Client: My target is a bacterial protein annotated as "RNA signal recognition particle 4.5S RNA": MSHYVDGFVVPVPIGKIDAYRVMAEEAGKIWLEHGALQFIESIADDVKPGKVTSFPQSVQLQEGETVAFSWILYESREQRDAVNAKVMEDPRLKALMEKAEPPFDAKRMFFGGFATIVELARA

The starting design is a 65-residue minibinder: PPKPSAKQLVDIALRVYAKARSGDDDYGRDVEILERHADSPKLNLGVYWVVETAINAAREAEAAR

Folding the sequences together gives this model.
């Protein structure tokens, strides 16, 4: 019954935000076509540097970078796994990954799956 | 041996992911290759996501046994 979420926190060089957006939009359409309910990419606007922890600290944010906070919503854990299997095999995703792009520090990105425990929305 | 290309890493990851989901545990060598190259500073975000997703699926399948 509960929905499922994949969450992402990504360090993005400020000069590469447009390239990131274009890539994310193309990828997101593929996820939606395979059944994801929602795909959201967002860039920090009012994010604190933090004292103990923060979005910037979580990705060891460097000078000249910003942080993206992104998620994908699915019907269930099982549906998320099926969607991800289809996305991973999609030739369009492979083509997108094989394009030459300026390097991002991918190893500082982190992501994972979350079971929803509260689901409220306006009608 | 030569360093795997991004395409080769993606192909290995897809194989690992499929096996982990189906209960086939014949992927240990492939996972070792993925883990050796997962921290490469030149991987793009998409390749990194595919590689880490496959590794995590294998780890989850092993933990469930």
């Amino acid at each position: 019954m509960s929905h499922y979420v994949d969450g992402f926190v990504v360090p993005v060089p400020i000069g590469k935000i447009d390239a990131y957006r274009v890539m994310a939009e193309e990828a997101g359409k593929i996820w939606l076509e395979h059944g994801a309910l929602q795909f959201i990419e967002s860039i920090a606007d009012d994010v604190k540097p933090g004292k103990v922890t923060s979005f910037p600290q979580s990705v060891q944010l460097q000078e000249g970078e910003t942080v993206a906070f992104s998620w994908i919503l699915y019907e269930s854990r099982e549906q998320r796994d099926a969607v991800n299997a289809k996305v991973m095999e999609d030739p369009r995703l492979k083509a997108l990954m094989e394009k030459a792009e300026p390097p991002f520090d991918a190893k500082r990105m982190f992501f994972g799956g979350f079971a929803t425990i509260v689901e409220l929305a306006r009608a | 041996p030569p360093k795997p290309s991004a395409k080769q890493l993606v192909d290995i990851a897809l194989r690992v992911y499929a096996k982990a989901r189906s209960g086939d545990d014949d992927y240990g060598r492939d996972v070792e290759i993925l883990e050796r190259h997962a921290d490469s500073p030149k991987l793009n975000l998409g390749v990194y996501w595919v590689v880490e997703t496959a590794i995590n699926a294998a780890r989850e399948a092993e933990a469930a046994r």

What does the site look like?

Consultant: It is largely hydrophobic. Binder helix 3 lies against target Phe8, Trp31, Met88, Met97, Met109 and Phe111, while helix 1 reaches target Asp81 and Lys94. All structures and effects here come from computational prediction, not measurement.

Client: What does W49F do?

Consultant: Binder Trp49, in helix 3, touches target Phe8, Trp31, Asn84, Met88 and Phe111. Predicted binding is about unchanged, so the starting design remains the current lead. Phenylalanine keeps the aromatic partners and trades the others for target Met109, while binder Tyr17 and Arg21 lose their hydrogen bonds. A smaller nonpolar ring apparently suffices.

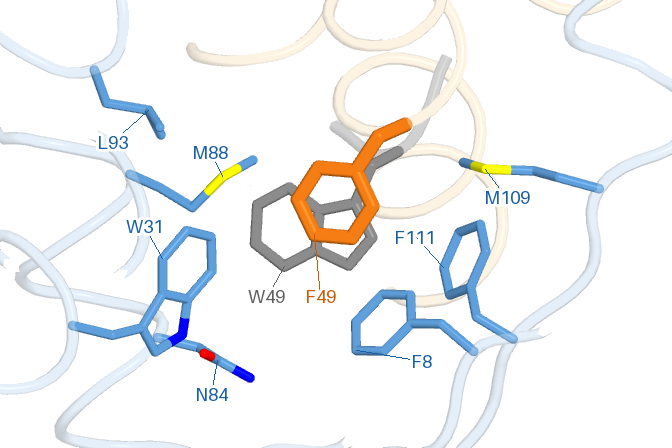
W49F, with the old side chain gray, the new one orange, and target residues including Phe8, Trp31 and Phe111 blue. These views use one predicted model apiece and draw its polar contacts as dashes; a bond that most other predictions lack is treated as absent in the text.

Client: And K7A, in helix 1?

Consultant: Binder Lys7 sits near the like charge of target Lys94. The substitution is predicted to be neutral and is not kept. Alanine makes no lasting contact, and the repulsion it removes probably costs little.

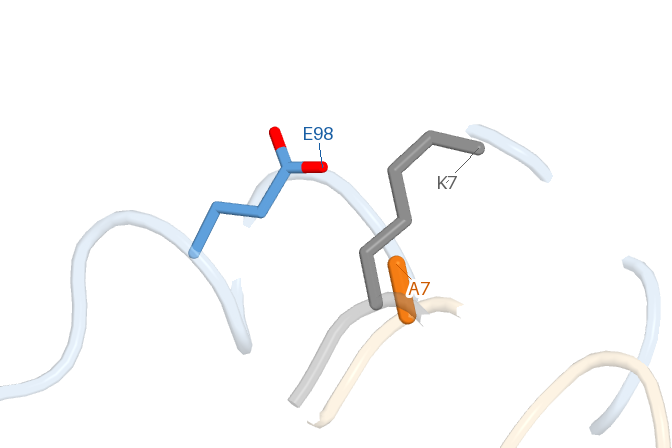
K7A beside target Glu98.

Client: What about N44I?

Consultant: Binder Asn44, in the loop before helix 3, hydrogen-bonds to the backbone of target Met97. Predicted binding is greatly reduced. Isoleucine touches target Met97 and Pro102, but its side chain cannot hydrogen-bond, and binder Leu45 loses target Val10, Tyr20 and Ala106. Asparagine may help position its neighbor.

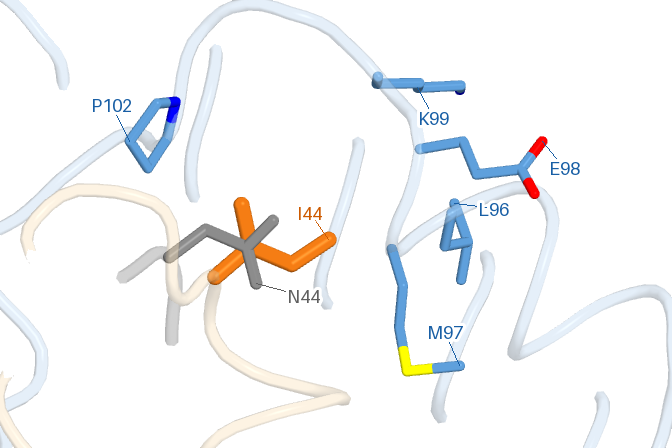
N44I near target Met97 and Pro102.

Client: How do L14W and V47F fare together?

Consultant: Binder Leu14, in helix 1, touches target Met88, and binder Val47, in helix 3, touches target Met97. The pair is expected to reduce affinity sharply. Tryptophan adds a hydrogen bond to the target Met88 backbone and reaches target Lys94, while phenylalanine adds target Glu98. These gains don't explain the result, though crowding is possible.

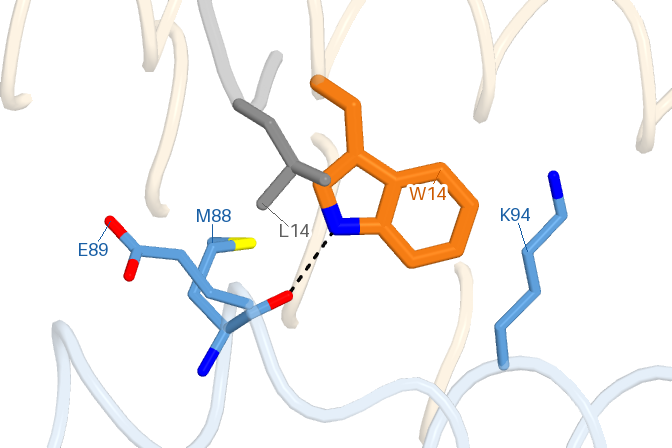
L14W with target Met88, Glu89 and Lys94.

Client: What happens with E52I?

Consultant: Binder Glu52, in helix 3, rests against target Phe111. Predicted binding is improved, and this variant becomes the current lead. Isoleucine meets the same ring, which probably favors a hydrocarbon neighbor over a carboxylate that prefers water.

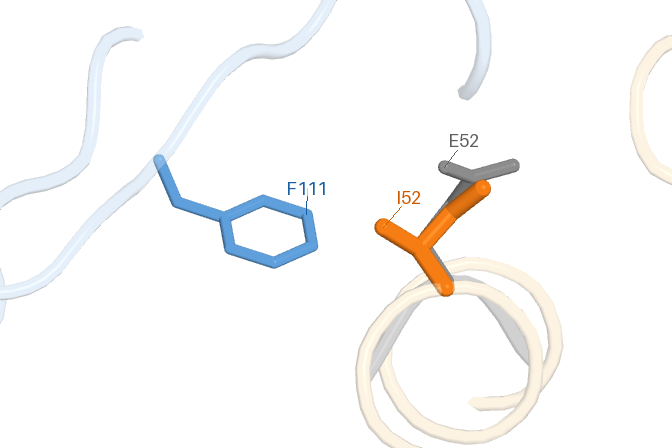
E52I against target Phe111.

Client: And W49Y on that background?

Consultant: Binder Trp49 lies among target Phe8, Trp31, Asn84, Met88 and Phe111. The substitution is predicted to be deleterious. Tyrosine retains only the aromatic partners, and binder Tyr48 loses target Phe111. Since phenylalanine is tolerated in the starting design, the hydroxyl may be poorly suited to this greasy pocket.

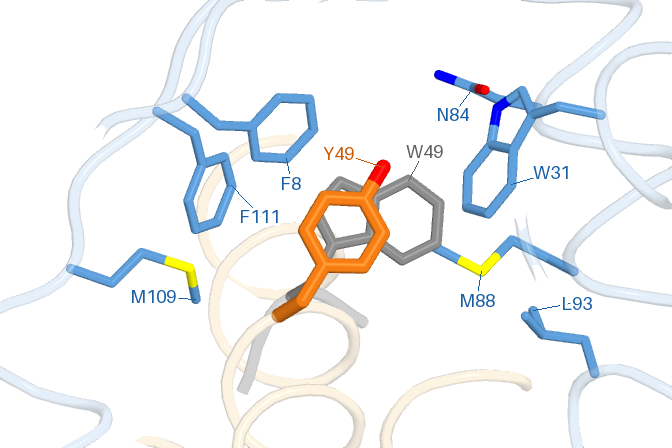
W49Y among target Phe8, Trp31 and Phe111.

Client: What about L45D with Y48Q?

Consultant: Both sit in helix 3. Binder Leu45 touches target Val10, Tyr20, Phe104, Ala106 and Met109; binder Tyr48 covers target Ala106, Lys107, Met109 and Phe111. Predicted binding is much reduced. Aspartate keeps only target Phe104 and Met109, and glutamine only Ala106 and Met109. Lost hydrophobic packing is the likely cause, though the trial cannot apportion it.

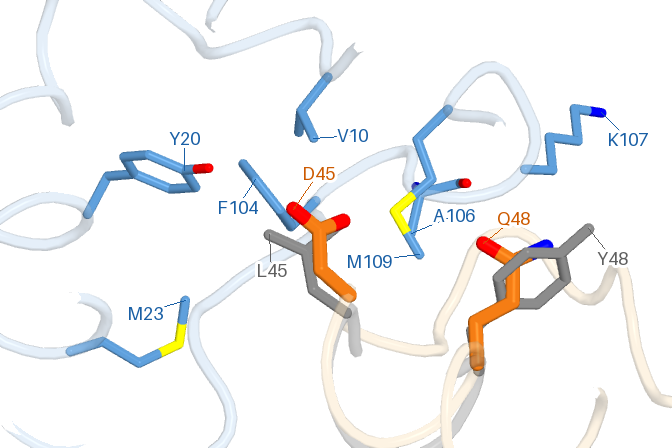
L45D and Y48Q with target Phe104, Ala106 and Met109.

Client: And Y17I with E60G?

Consultant: Binder Tyr17, in helix 1, hydrogen-bonds to the target Asp81 backbone and touches target Ala85 and Met88. Binder Glu60, in helix 3, forms a salt bridge with target Arg77. Together the substitutions are predicted to be strongly deleterious. Neither new residue holds a contact, and the binder sits differently, perhaps because those polar links help orient it.

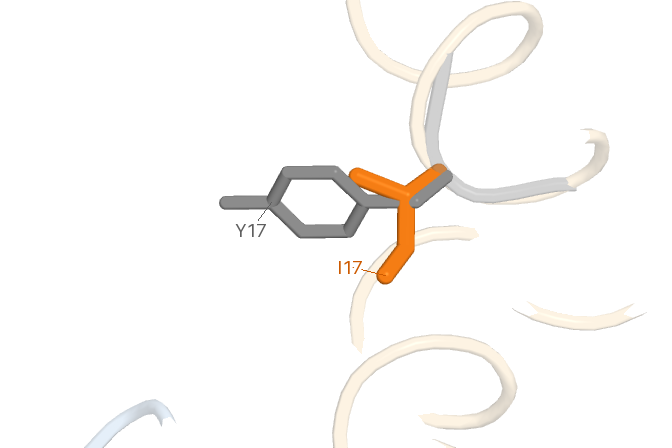
Y17I, with the old binder superimposed on the new pose.

Client: How does W49V do?

Consultant: It replaces the binder ring lying between target Phe8, Trp31 and Phe111. This is expected to reduce affinity greatly. The binder can no longer be placed reliably, so new contacts are unknown. Valine is probably too short to fill the pocket.

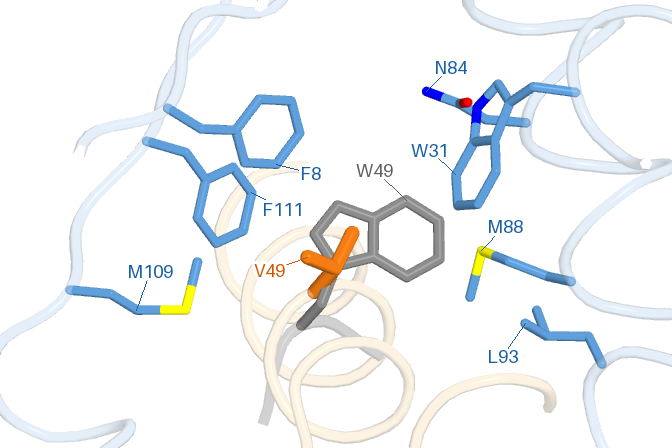
W49V with target Phe8, Trp31 and Met88.

Client: What if N44S is combined with W49R?

Consultant: That changes both the binder's hydrogen bond to target Met97 and its ring in the aromatic pocket. Predicted binding is severely reduced, and no trustworthy arrangement emerges. Burying arginine's charge could be costly, and serine may not reach the backbone, but neither effect is isolated.

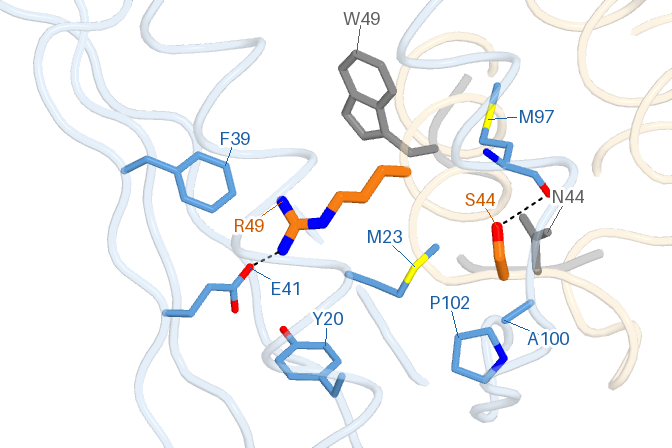
W49R and N44S, with target residues including Tyr20, Met23 and Met97.

Client: What about D39E with E60Q?

Consultant: Binder Asp39, in a loop, only grazes target Lys107, while binder Glu60 pairs with target Arg77. The combination is expected to reduce affinity. The new glutamate rests against target Lys107, and glutamine hydrogen-bonds to target Arg77. Giving up the salt bridge may outweigh the added contact, although either substitution could be responsible.

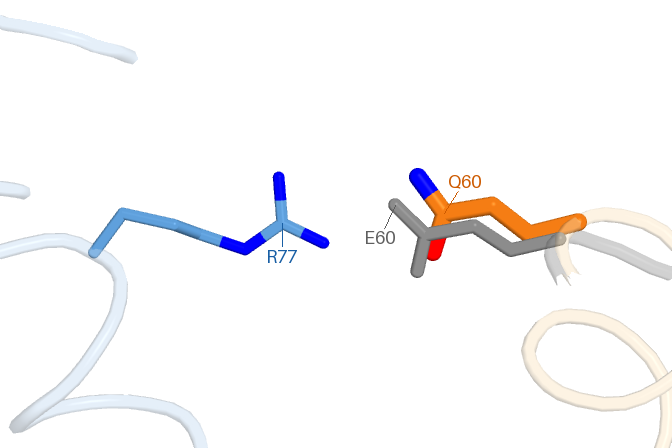
E60Q beside target Arg77.

Client: And G46L with V47A?

Consultant: In helix 3, binder Gly46 scarcely reaches target Met97, which binder Val47 also touches. The pair is expected to enhance affinity, and both join E52I in the current lead. Leucine reaches target Met23, Ala27, Trp31, Leu93, Leu96 and Met97, while alanine keeps its Met97 contact. Filling a hydrophobic hollow plausibly helps, but the two contributions aren't separated.

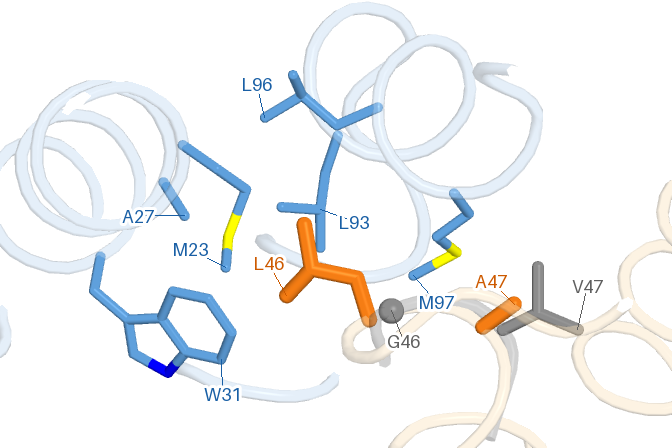
G46L and V47A with target Met23, Trp31, Leu96 and Met97.

Client: What does A47Q do?

Consultant: Binder Ala47 leans on target Met97. Predicted binding is essentially unchanged, so alanine stays. Glutamine touches the same methionine, while binder Asn44 stops packing against it. The position seems to have room for a flexible polar side chain.

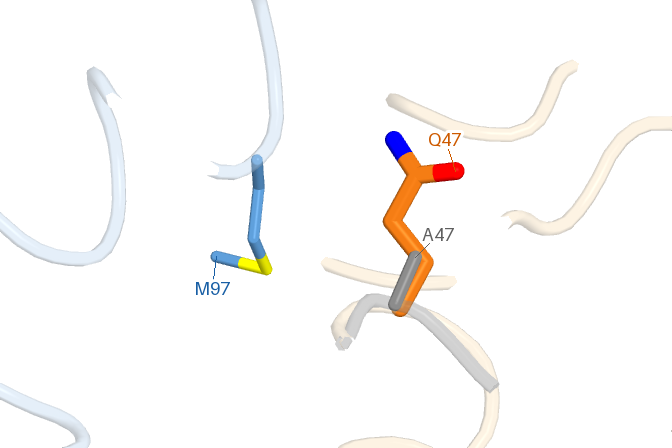
A47Q next to target Met97.

Client: How about R21I with N44L?

Consultant: Binder Arg21, in helix 1, hydrogen-bonds to the target Asp81 backbone and touches target Ala85. In the current lead, binder Asn44 bonds to the backbones of target Leu96, Met97 and Lys99. The pair is predicted to be highly deleterious, leaving the binder's placement uncertain. Neither new side chain can hydrogen-bond, which may be why.

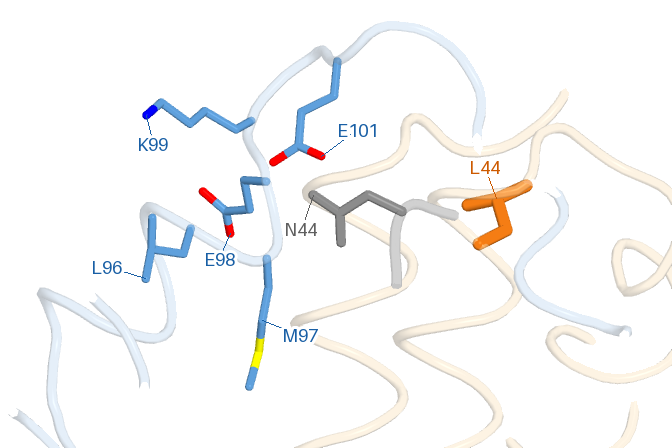
N44L overlaid on the earlier design's pose, near target Leu96, Met97 and Lys99.

Client: And V50G?

Consultant: Binder Val50, in helix 3, contacts target Met97. The substitution is predicted to be beneficial and enters the current lead. Glycine only brushes target Met88 and Met97. Elsewhere, binder Val10, Tyr17 and Asp39 gain target Glu98, Asn84 and Lys107 respectively, while binder Trp49 loses target Asn84 and binder Thr53 loses target Met88. Removing bulk may let the binder settle, but the contacts offer no clear explanation.

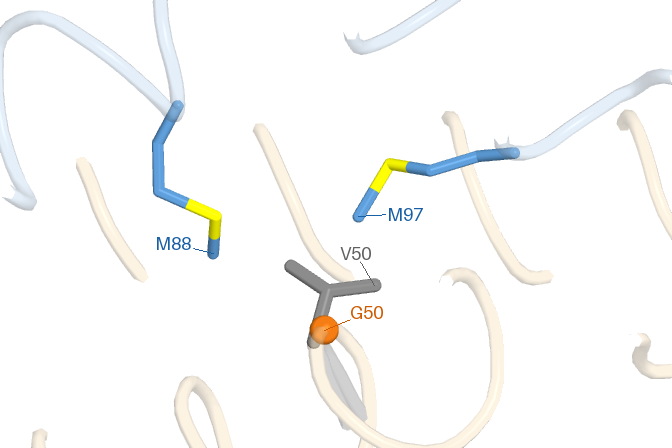
V50G near target Met88 and Met97.

Client: What happens with N44H?

Consultant: Binder Asn44 still bonds to the backbones of target Leu96, Met97 and Lys99. With histidine, predicted binding is reduced. It bonds to the target Ala100 backbone instead and touches target Pro103. The ring probably cannot reproduce the amide's hydrogen-bond geometry.

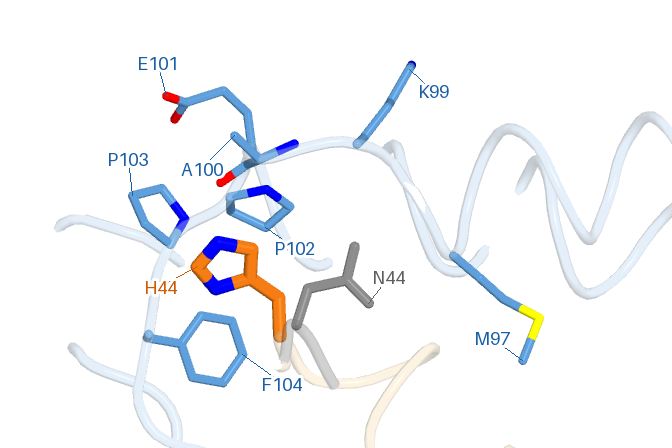
N44H with target Met97, Ala100 and Pro103.

Client: What about L14R with W49L?

Consultant: Binder Leu14 now touches target Met88, Lys94 and Met97; binder Trp49 touches target Phe8, Trp31, Met88, Met97 and Phe111. This trial is predicted to be deleterious. Arginine bonds to the backbones of target Met88 and Glu89 but brings positive charge near target Lys94. Leucine keeps only target Phe8 and Phe111, and binder Leu46 loses target Trp31 and Leu93. Repulsion, an underfilled pocket or both could contribute.

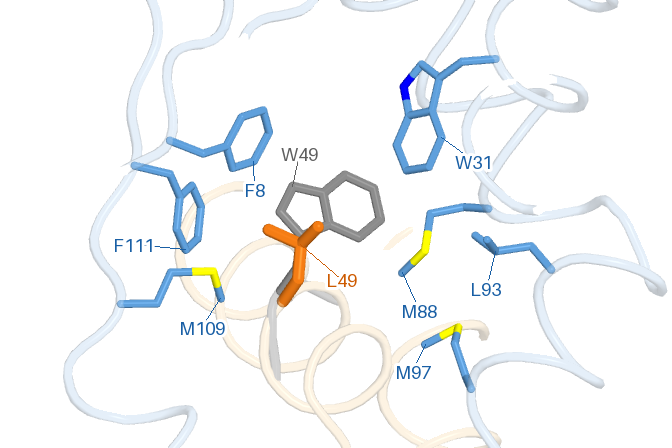
W49L among target Phe8, Trp31 and Phe111.

Client: And L45Y with L46W?

Consultant: Binder Leu45 touches target Val10, Tyr20, Met23, Phe104, Ala106 and Met109; binder Leu46 touches target Trp31, Leu93, Leu96 and Met97. The pair is predicted to be neutral, so both leucines stay. Tyrosine loses target Met23 but bonds to the target Pro11 backbone, and tryptophan lies against target Ala27, Trp31 and Phe39. Gains and losses may balance.

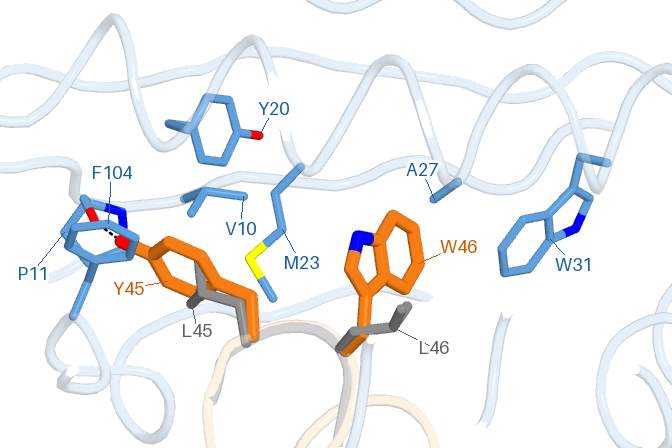
L45Y and L46W with target Pro11, Tyr20, Ala27 and Trp31.

Client: Which design ranks highest overall?

Consultant: The one carrying G46L, V47A, V50G and E52I: PPKPSAKQLVDIALRVYAKARSGDDDYGRDVEILERHADSPKLNLLAYWGVITAINAAREAEAAR

Its predicted binding is greatly improved over the start, and its interface is modelled with confidence.

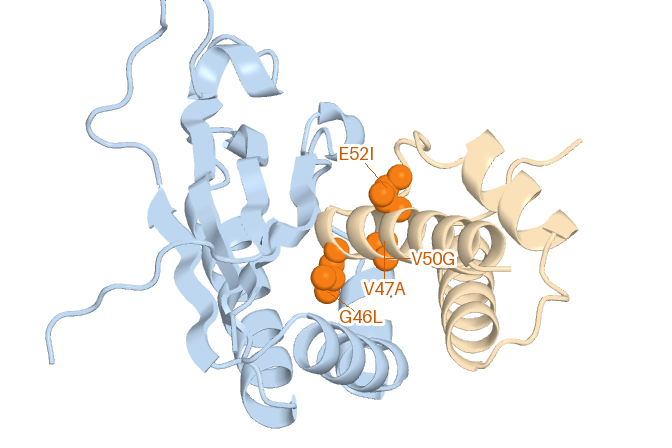
The whole final complex, with the target pale blue, the binder pale orange and side chains that differ from the start as orange spheres.

Client: So what does this target want from a binder?

Consultant: The predictions favor a hydrophobic face on binder helix 3: Leu45, Leu46, Tyr48, a largely nonpolar aromatic ring at 49, and isoleucine over glutamate at 52. Larger aromatics are tolerated together at 45 and 46. With Leu46 present, glycine is preferred to valine at 50, and alanine or glutamine serves at 47.

Around that core, they favor binder Asn44 for its hydrogen bonds to the target backbone. Paired trials also support keeping binder Leu14, Tyr17 and Arg21, along with Glu60 opposite target Arg77. They argue against valine or tyrosine at binder position 49 and isoleucine or histidine at 44. Less certainly, because those substitutions come in pairs, they disfavor charge at 14, 45 or 49 and added bulk at 14 and 47 together.